A binder for this site on the TIGR04076 family protein had a mixed surface to deal with: aromatic and aliphatic side chains on helices, a glycine-rich loop offering mostly backbone, and scattered charges. Covering nonpolar groups is generally favorable, while taking water away from polar ones has a cost, so the problem was which chemistry to put where.

Target sequence: MAEVKGIGYRVVGTIKSVKGHCNAGHKVGQQLELSGHNTAGMCGFFYHDAFPYILMLQFGGGFPVEWGGPEVVELECMDRTNVVKIELKRIKD

The starting design was an 86-residue minibinder: NPLPRLVKTVMVEVDNMSLLVSLKRHGDEYYIQVVAFGEDIDEDEVLRLAKRIAREYFGLDVEIEEKISVELDPVYFAGLFRVRIQ

Modelled complex:
């Protein structure tokens, strides 16, 4: 496959768990194509907190192995009652 | 197995460069992430600006202890550094 067109890498978020009921409607298994240009319908609160991680992945940065990196990271949203976890992953071909 | 947390973030424009500077925490460790956009980007200049931004906007003097990752392109920069807050 040719290089990804446009700037940076594709980033896919996958909802891994939901403790209660997500007010934004996220469900386990939902996948979101994310970038600095595309919220993909992600919860606004969660997208805000995830934005720096999304950009890091999009523009070729890496995370420590201790975070699950270098090209993957797991995050929790800020809702302490209806905790949603997402895995963000850089896609290479 | 703690997850990383975003503690503070700011986007600042300086000298025709846009810098997203983020303070992140994982366990008891702190990290500075810098994502920057501009032209003819230089890593040393980005780091100098990121430290200044951390002091001016977060009130923190940081010392870089480890370079975790750097991606340098002529028009963008993405870096993550473990830091000590002084």

All structures and binding outcomes here were computed, and none came from an experiment. Each trial mutated the best design so far, called the parent, and was compared with it.

## Trial 1: Pro4→Val

Pro4→Val left the binder about as likely to bind as the parent, by the model. In a loop near the binder's N-terminus, Pro4 had rested against target Tyr53, Trp67 and Val73. Valine kept both aromatic partners but lost Val73, and binder Leu3 lost target Leu75. Another small nonpolar residue apparently served about as well, and proline stayed.

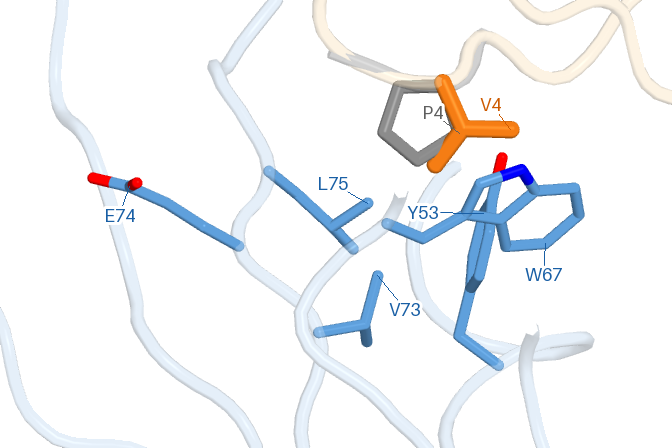
Pro4→Val near target Tyr53, Trp67 and Val73, with the old side chain in gray, the new one in orange and target residues in blue. These views use one predicted model apiece and draw its polar contacts as dashes; the text goes by what most predictions agree on, which may be fewer bonds.

## Trial 2: Glu65→Leu, Val75→Asp and Ile85→Val

Together, Glu65→Leu, Val75→Asp and Ile85→Val made binding more likely in the model. Binder strand positions 65 and 85 had no consistent target contact before or after. Loop residue Val75 had none either, but aspartate there formed a salt bridge with target Lys5. Binder Phe37 also picked up target Val4.

The new charge pair was a plausible source of the gain, although no mutation was tested alone and the other two might have affected the binder's own fold. All three were carried forward.

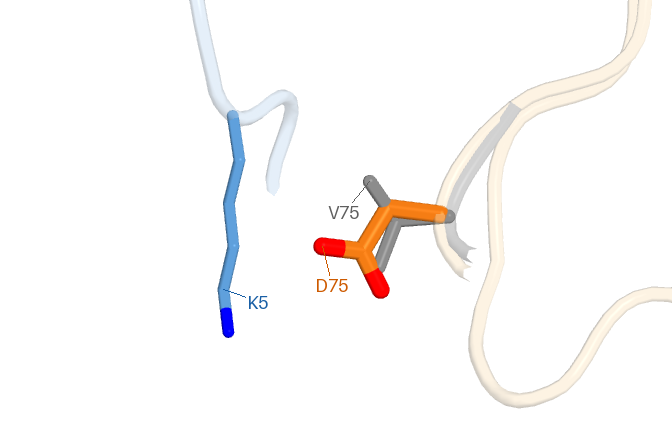
Val75→Asp beside target Lys5.

## Trial 3: Ala78→Arg

With Ala78→Arg, the model rated the design far less likely to bind. Ala78, on the binder's fifth strand, had sat against target Phe59. The variant could not be placed reliably on the target, so its contacts were unknown. Probably a long, charged side chain could neither fit nor stay hydrated where a methyl group had met an aromatic ring. Alanine was retained.

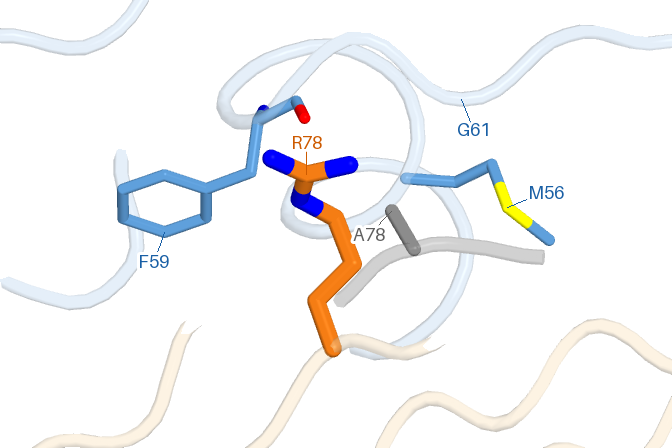
Ala78→Arg with target Met56, Phe59 and Gly61.

## Trial 4: Ser18→Ile

Ser18→Ile raised the predicted likelihood of binding. The serine, on the binder's second strand, had only grazed target Met1 and Ala2, whereas isoleucine settled against Ala2. A larger, nonpolar side chain seemed better able to reach and cover that alanine's methyl group. The mutation became part of the parent.

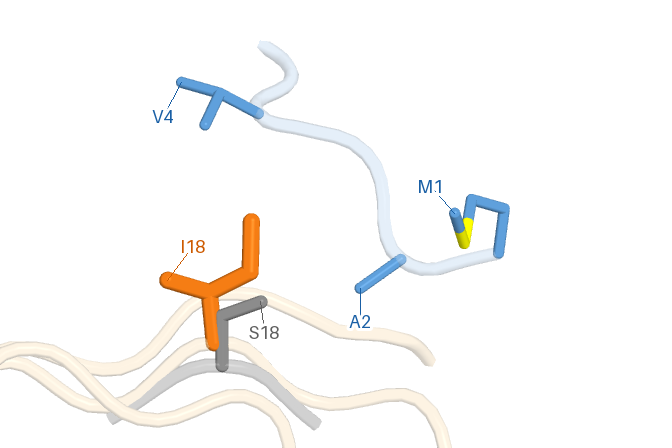
Ser18→Ile near target Met1, Ala2 and Val4.

## Trial 5: His26→Arg

The His26→Arg variant was less likely to bind, by the model, and was dropped. From the binder's second strand, histidine had lain against target Glu66 and Trp67. Arginine only brushed Trp67 and made no salt bridge with Glu66, despite their opposite charges.

Binder Leu3 also traded target Glu74 and Glu76 for Trp67, and binder Pro4 lost target Tyr53. The compact ring may have fitted the tryptophan better than a flexible chain did.

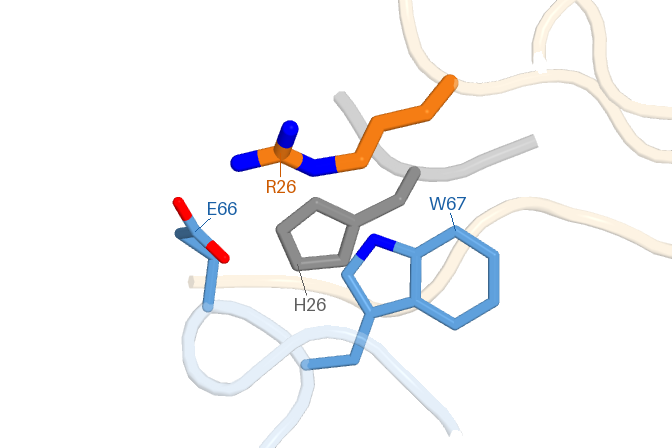
His26→Arg beside target Glu66 and Trp67.

## Trial 6: Pro4→Trp, Glu13→Ala and Asp75→Glu

Combining Pro4→Trp, Glu13→Ala and Asp75→Glu made predicted binding far less likely. Tryptophan kept proline's partners and added target Leu75, but neighboring binder Leu3 came away from target Glu74, Leu75 and Glu76. On the binder's first strand, position 13 lost its faint contact with target Ala2, and loop position 75 lost target Lys5.

The bulky indole might have displaced Leu3, though the three mutations could not be separated here. None was kept.

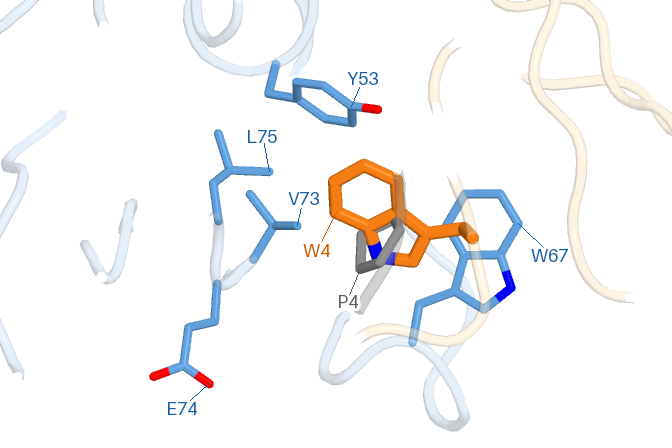
Pro4→Trp among target Tyr53, Trp67, Val73, Glu74 and Leu75.

## Trial 7: Val35→Lys

Val35→Lys gave a design that the model considered far less likely to bind. Val35, on the binder's third strand, had made a hydrophobic contact with Leu55 on a target helix. No dependable complex emerged with lysine. The likely problem was burying a charge against a leucine, which offered nothing to replace the lost water. The parent kept valine.

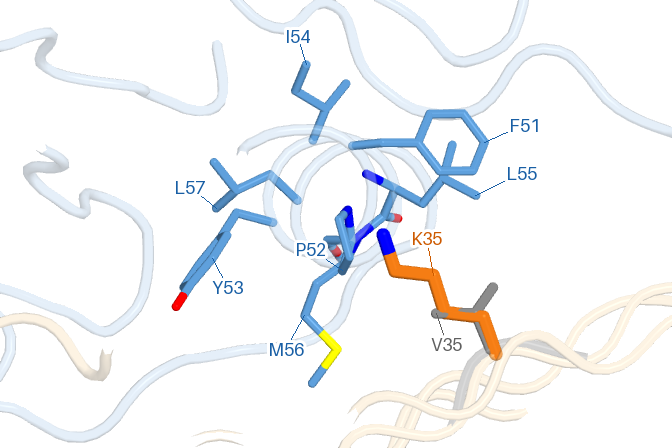
Val35→Lys laid onto the parent's pose, near target Phe51, Pro52, Leu55 and Met56.

## Trial 8: Tyr31→Asn

Binding became less likely in the model after Tyr31→Asn. Both side chains at this third-strand position touched target Trp67, but a small polar amide presumably covered the indole less well than an aromatic ring. Elsewhere, binder Arg5 lost its salt bridge with target Glu76 and also moved away from the like-charged target Arg80, so the effect may not have been purely local. Tyrosine stayed.

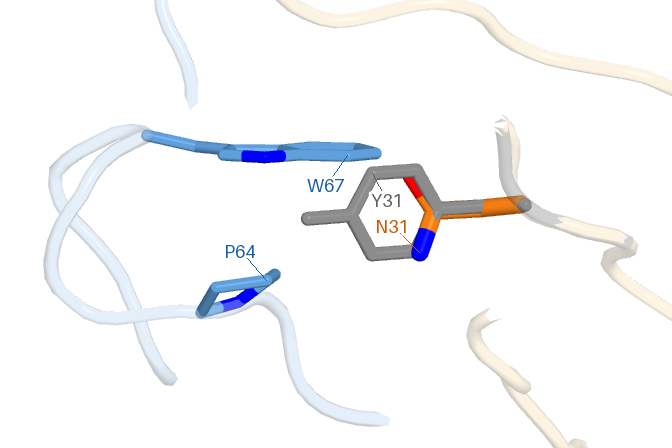
Tyr31→Asn with target Pro64 and Trp67.

## Trial 9: Glu71→Tyr

Glu71→Tyr made no appreciable difference to the computed likelihood of binding and was not adopted. On the binder's fourth strand, both residues lay against Gly60 in the target's loop. Glycine offered no side chain to pair with, which might explain why an acid and an aromatic ring fared alike.

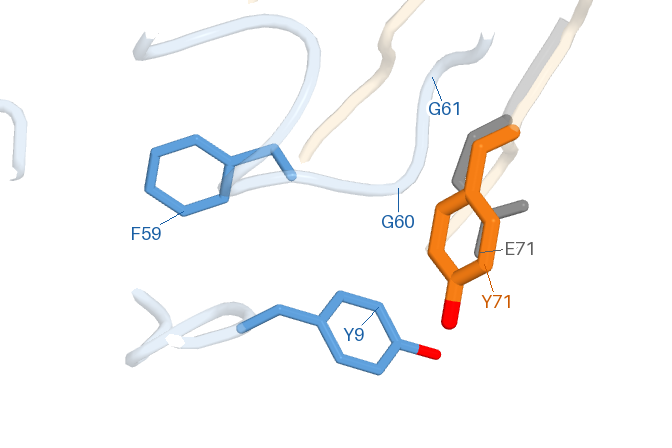
Glu71→Tyr near target Tyr9, Phe59, Gly60 and Gly61.

## Trial 10: Phe37→Arg

By the model, Phe37→Arg left the design far less likely to bind. The third-strand phenylalanine had contacted target Val4 and Phe59, and arginine held only Phe59. Binder Val35 gained Phe59, but binder Ile18 and Asp75 lost target Ala2 and Lys5, respectively. A charge in this nonpolar spot appeared to loosen contact along the target's N-terminal segment. The mutation was discarded.

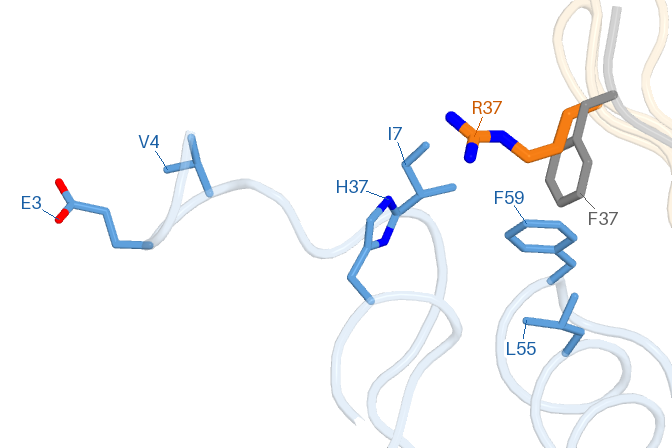
Phe37→Arg among target Val4, Ile7, Leu55 and Phe59.

## Trial 11: Phe37→Met

At the same position, Phe37→Met came out about level with the parent in predicted likelihood of binding. Methionine preserved the contacts with target Val4 and Phe59 and added Lys5. Binder Ile18, Val35 and Tyr76 gained target Val4, Phe59 and Ile7, respectively, though these additions brought no clear advantage.

Set beside the arginine result, this suggested that position 37 needed hydrophobic bulk but not necessarily a ring. Phenylalanine remained in the parent.

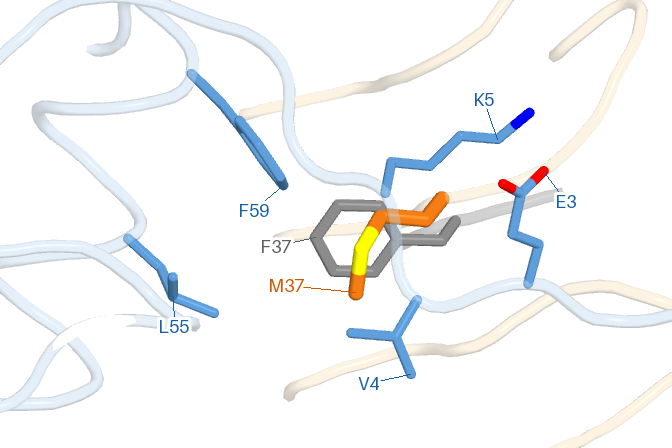
Phe37→Met with target Val4, Lys5, Leu55 and Phe59.

## Trial 12: Glu71→Arg, Tyr76→Glu and Leu80→Arg

The design carrying Glu71→Arg, Tyr76→Glu and Leu80→Arg was far less likely to bind, according to the model. In the parent, Glu71 met target Gly60, while on the fifth strand Tyr76 met target Phe59 and Leu80 met target Phe63, Pro64 and Trp67.

The variant had no trustworthy bound arrangement. Putting charges at two contacts with aromatic residues was a reasonable explanation, but no single mutation could be blamed. All three were dropped.

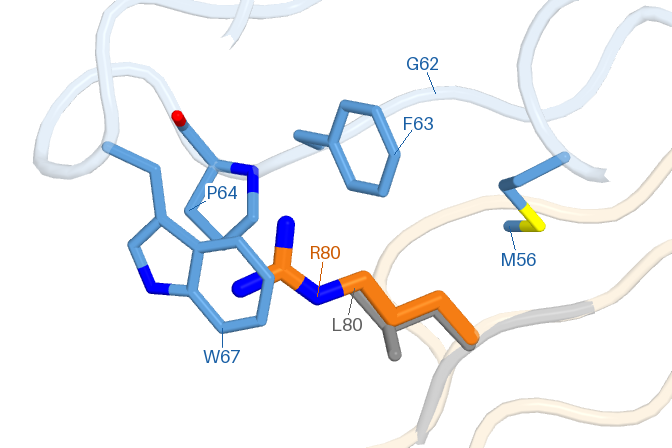
Leu80→Arg laid onto the parent's pose, near target Met56, Phe63, Pro64 and Trp67.

## Trial 13: Asp75→Glu

On its own, Asp75→Glu left the modelled chance of binding essentially unchanged. Aspartate touched target Lys5 in the parent, and glutamate kept that contact and formed a salt bridge. Either acid seemed acceptable in this binder loop, so aspartate stayed. The large loss in trial 6 therefore probably arose from its other mutations or from the combination.

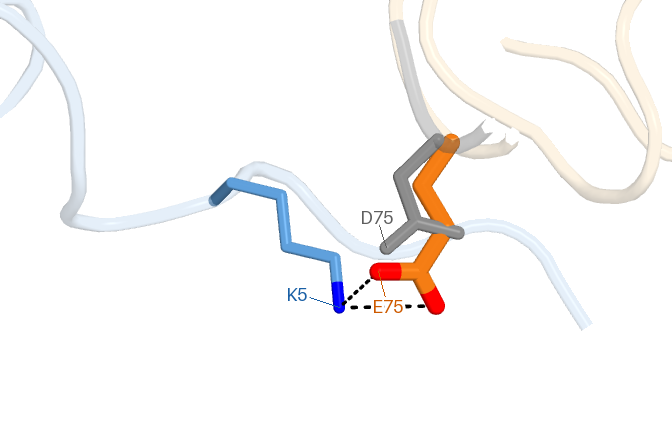
Asp75→Glu beside target Lys5.

## Trial 14: Lys24→Leu

Lys24→Leu made the design more likely to bind, by the model, and was carried forward. From the binder's second strand, both side chains contacted target Tyr53 and Trp67. Leucine probably suited those rings better because it supplied hydrocarbon surface without an amino group that needed water. Elsewhere, binder Leu3 gained target Lys85, and binder His26 lost target Glu66.

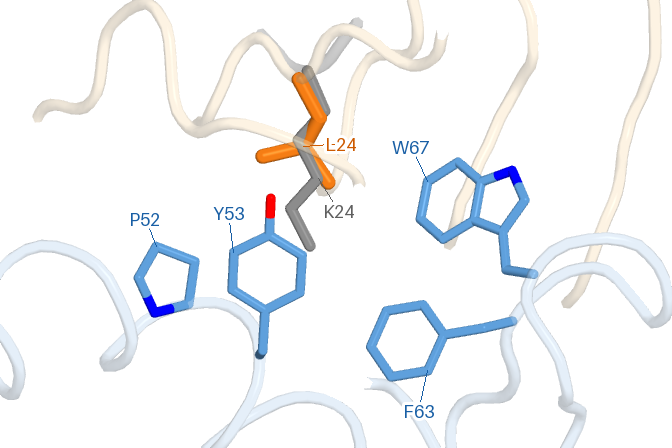
Lys24→Leu among target Pro52, Tyr53, Phe63 and Trp67.

## Trial 15: Leu3→Tyr, Asn16→Leu and Ile68→Tyr

Leu3→Tyr, Asn16→Leu and Ile68→Tyr together lowered the predicted likelihood of binding. In the binder's loops, Tyr3 retained target Glu74, Leu75, Glu76 and Lys85 and added a hydrogen bond to Lys85, while position 16 exchanged a glancing contact with target Ala2 for packing against Met1. Fourth-strand position 68 stayed on target Pro64, and binder Pro4 gained target Leu75.

These contacts did not explain the decline. The parent was left as it was.

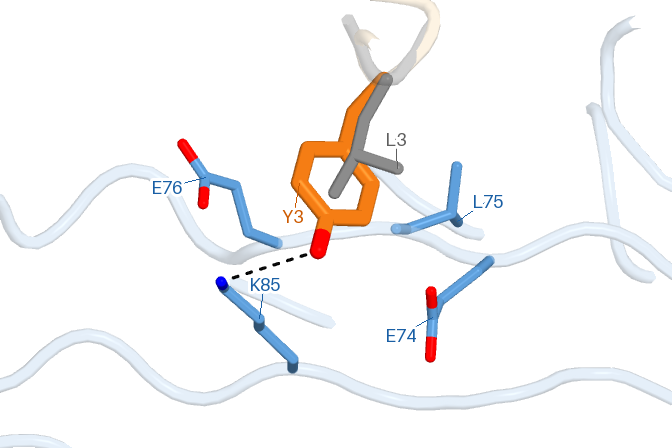
Leu3→Tyr with target Glu74, Leu75, Glu76 and Lys85.

## Trial 16: Asp75→Ser, Tyr76→Phe and Leu80→Phe

The model judged binding less likely with Asp75→Ser, Tyr76→Phe and Leu80→Phe. Serine lost target Lys5, while binder Phe76 stayed against target Phe59. Binder Phe80 reached target Met56 and Trp67 as well as leucine's partners, Phe63 and Pro64.

Binder Tyr31 gained target Pro64 and binder Ala78 gained target Met56, but binder Leu24 lost target Trp67 and binder Phe37 lost target Val4. Removal of the acid, crowding around Trp67 or both might have been responsible. None of these mutations was isolated, and none was kept.

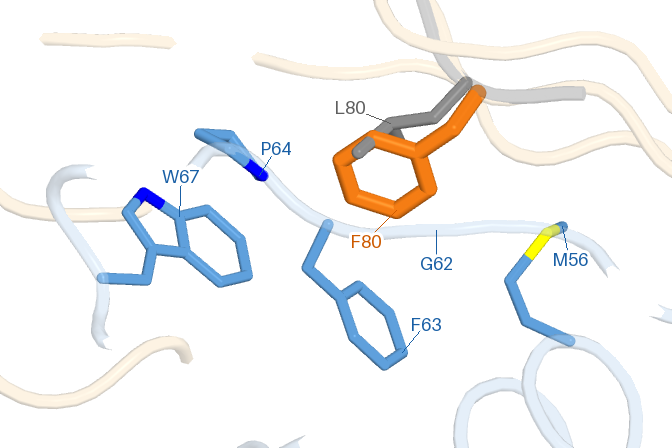
Leu80→Phe near target Met56, Phe63, Pro64 and Trp67.

## The resulting design

The best design overall came from trial 14 and carried Ser18→Ile, Lys24→Leu, Glu65→Leu, Val75→Asp and Ile85→Val. By the model, it was far more likely to bind than the starting design, and its interface was predicted with confidence.

Final sequence: NPLPRLVKTVMVEVDNMILLVSLLRHGDEYYIQVVAFGEDIDEDEVLRLAKRIAREYFGLDVEILEKISVELDPDYFAGLFRVRVQ

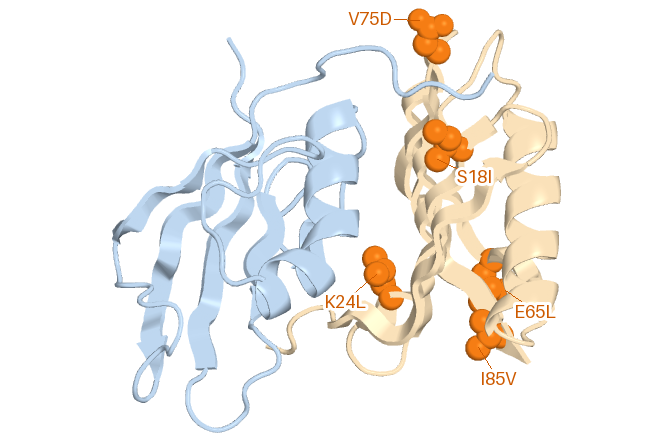
The whole final complex, with the target in pale blue, the binder in pale orange and side chains that differ from the start as orange spheres.

## What the predictions favored

The predictions favored a largely nonpolar face of binder strands laid over the target's hydrophobic residues. Binder Leu24, His26 and Tyr31 gathered around target Trp67, with leucine preferred to lysine at 24 and rings preferred to the alternatives tried at 26 and 31. Binder Val35 covered target Leu55, while binder Phe37, Tyr76 and Ala78 surrounded target Phe59. Position 37 accepted either phenylalanine or methionine, and 78 did far better with alanine than arginine. Binder Leu80 covered target Phe63 and Pro64. Binder Leu6, Leu20 and Gln33 met target Pro52, the glutamine through a hydrogen bond to its backbone, but these were never varied.

Toward the target's N-terminus, the model favored isoleucine over serine at binder position 18, and the better designs had an acid at 75 near target Lys5. Binder position 71 tolerated glutamate or tyrosine, and position 4 proline or valine.

The main thing to avoid was a long, charged side chain at binder position 35, 37 or 78, and possibly a charge at 76 or 80. Bigger aromatic residues at 3, 4, 68 and 80 appeared only in combinations that fared worse, even where they added contacts. The predictions favored nonpolar side chains of a fitting size against the target's hydrophobic patch, with charges left where water or an opposite charge could reach them.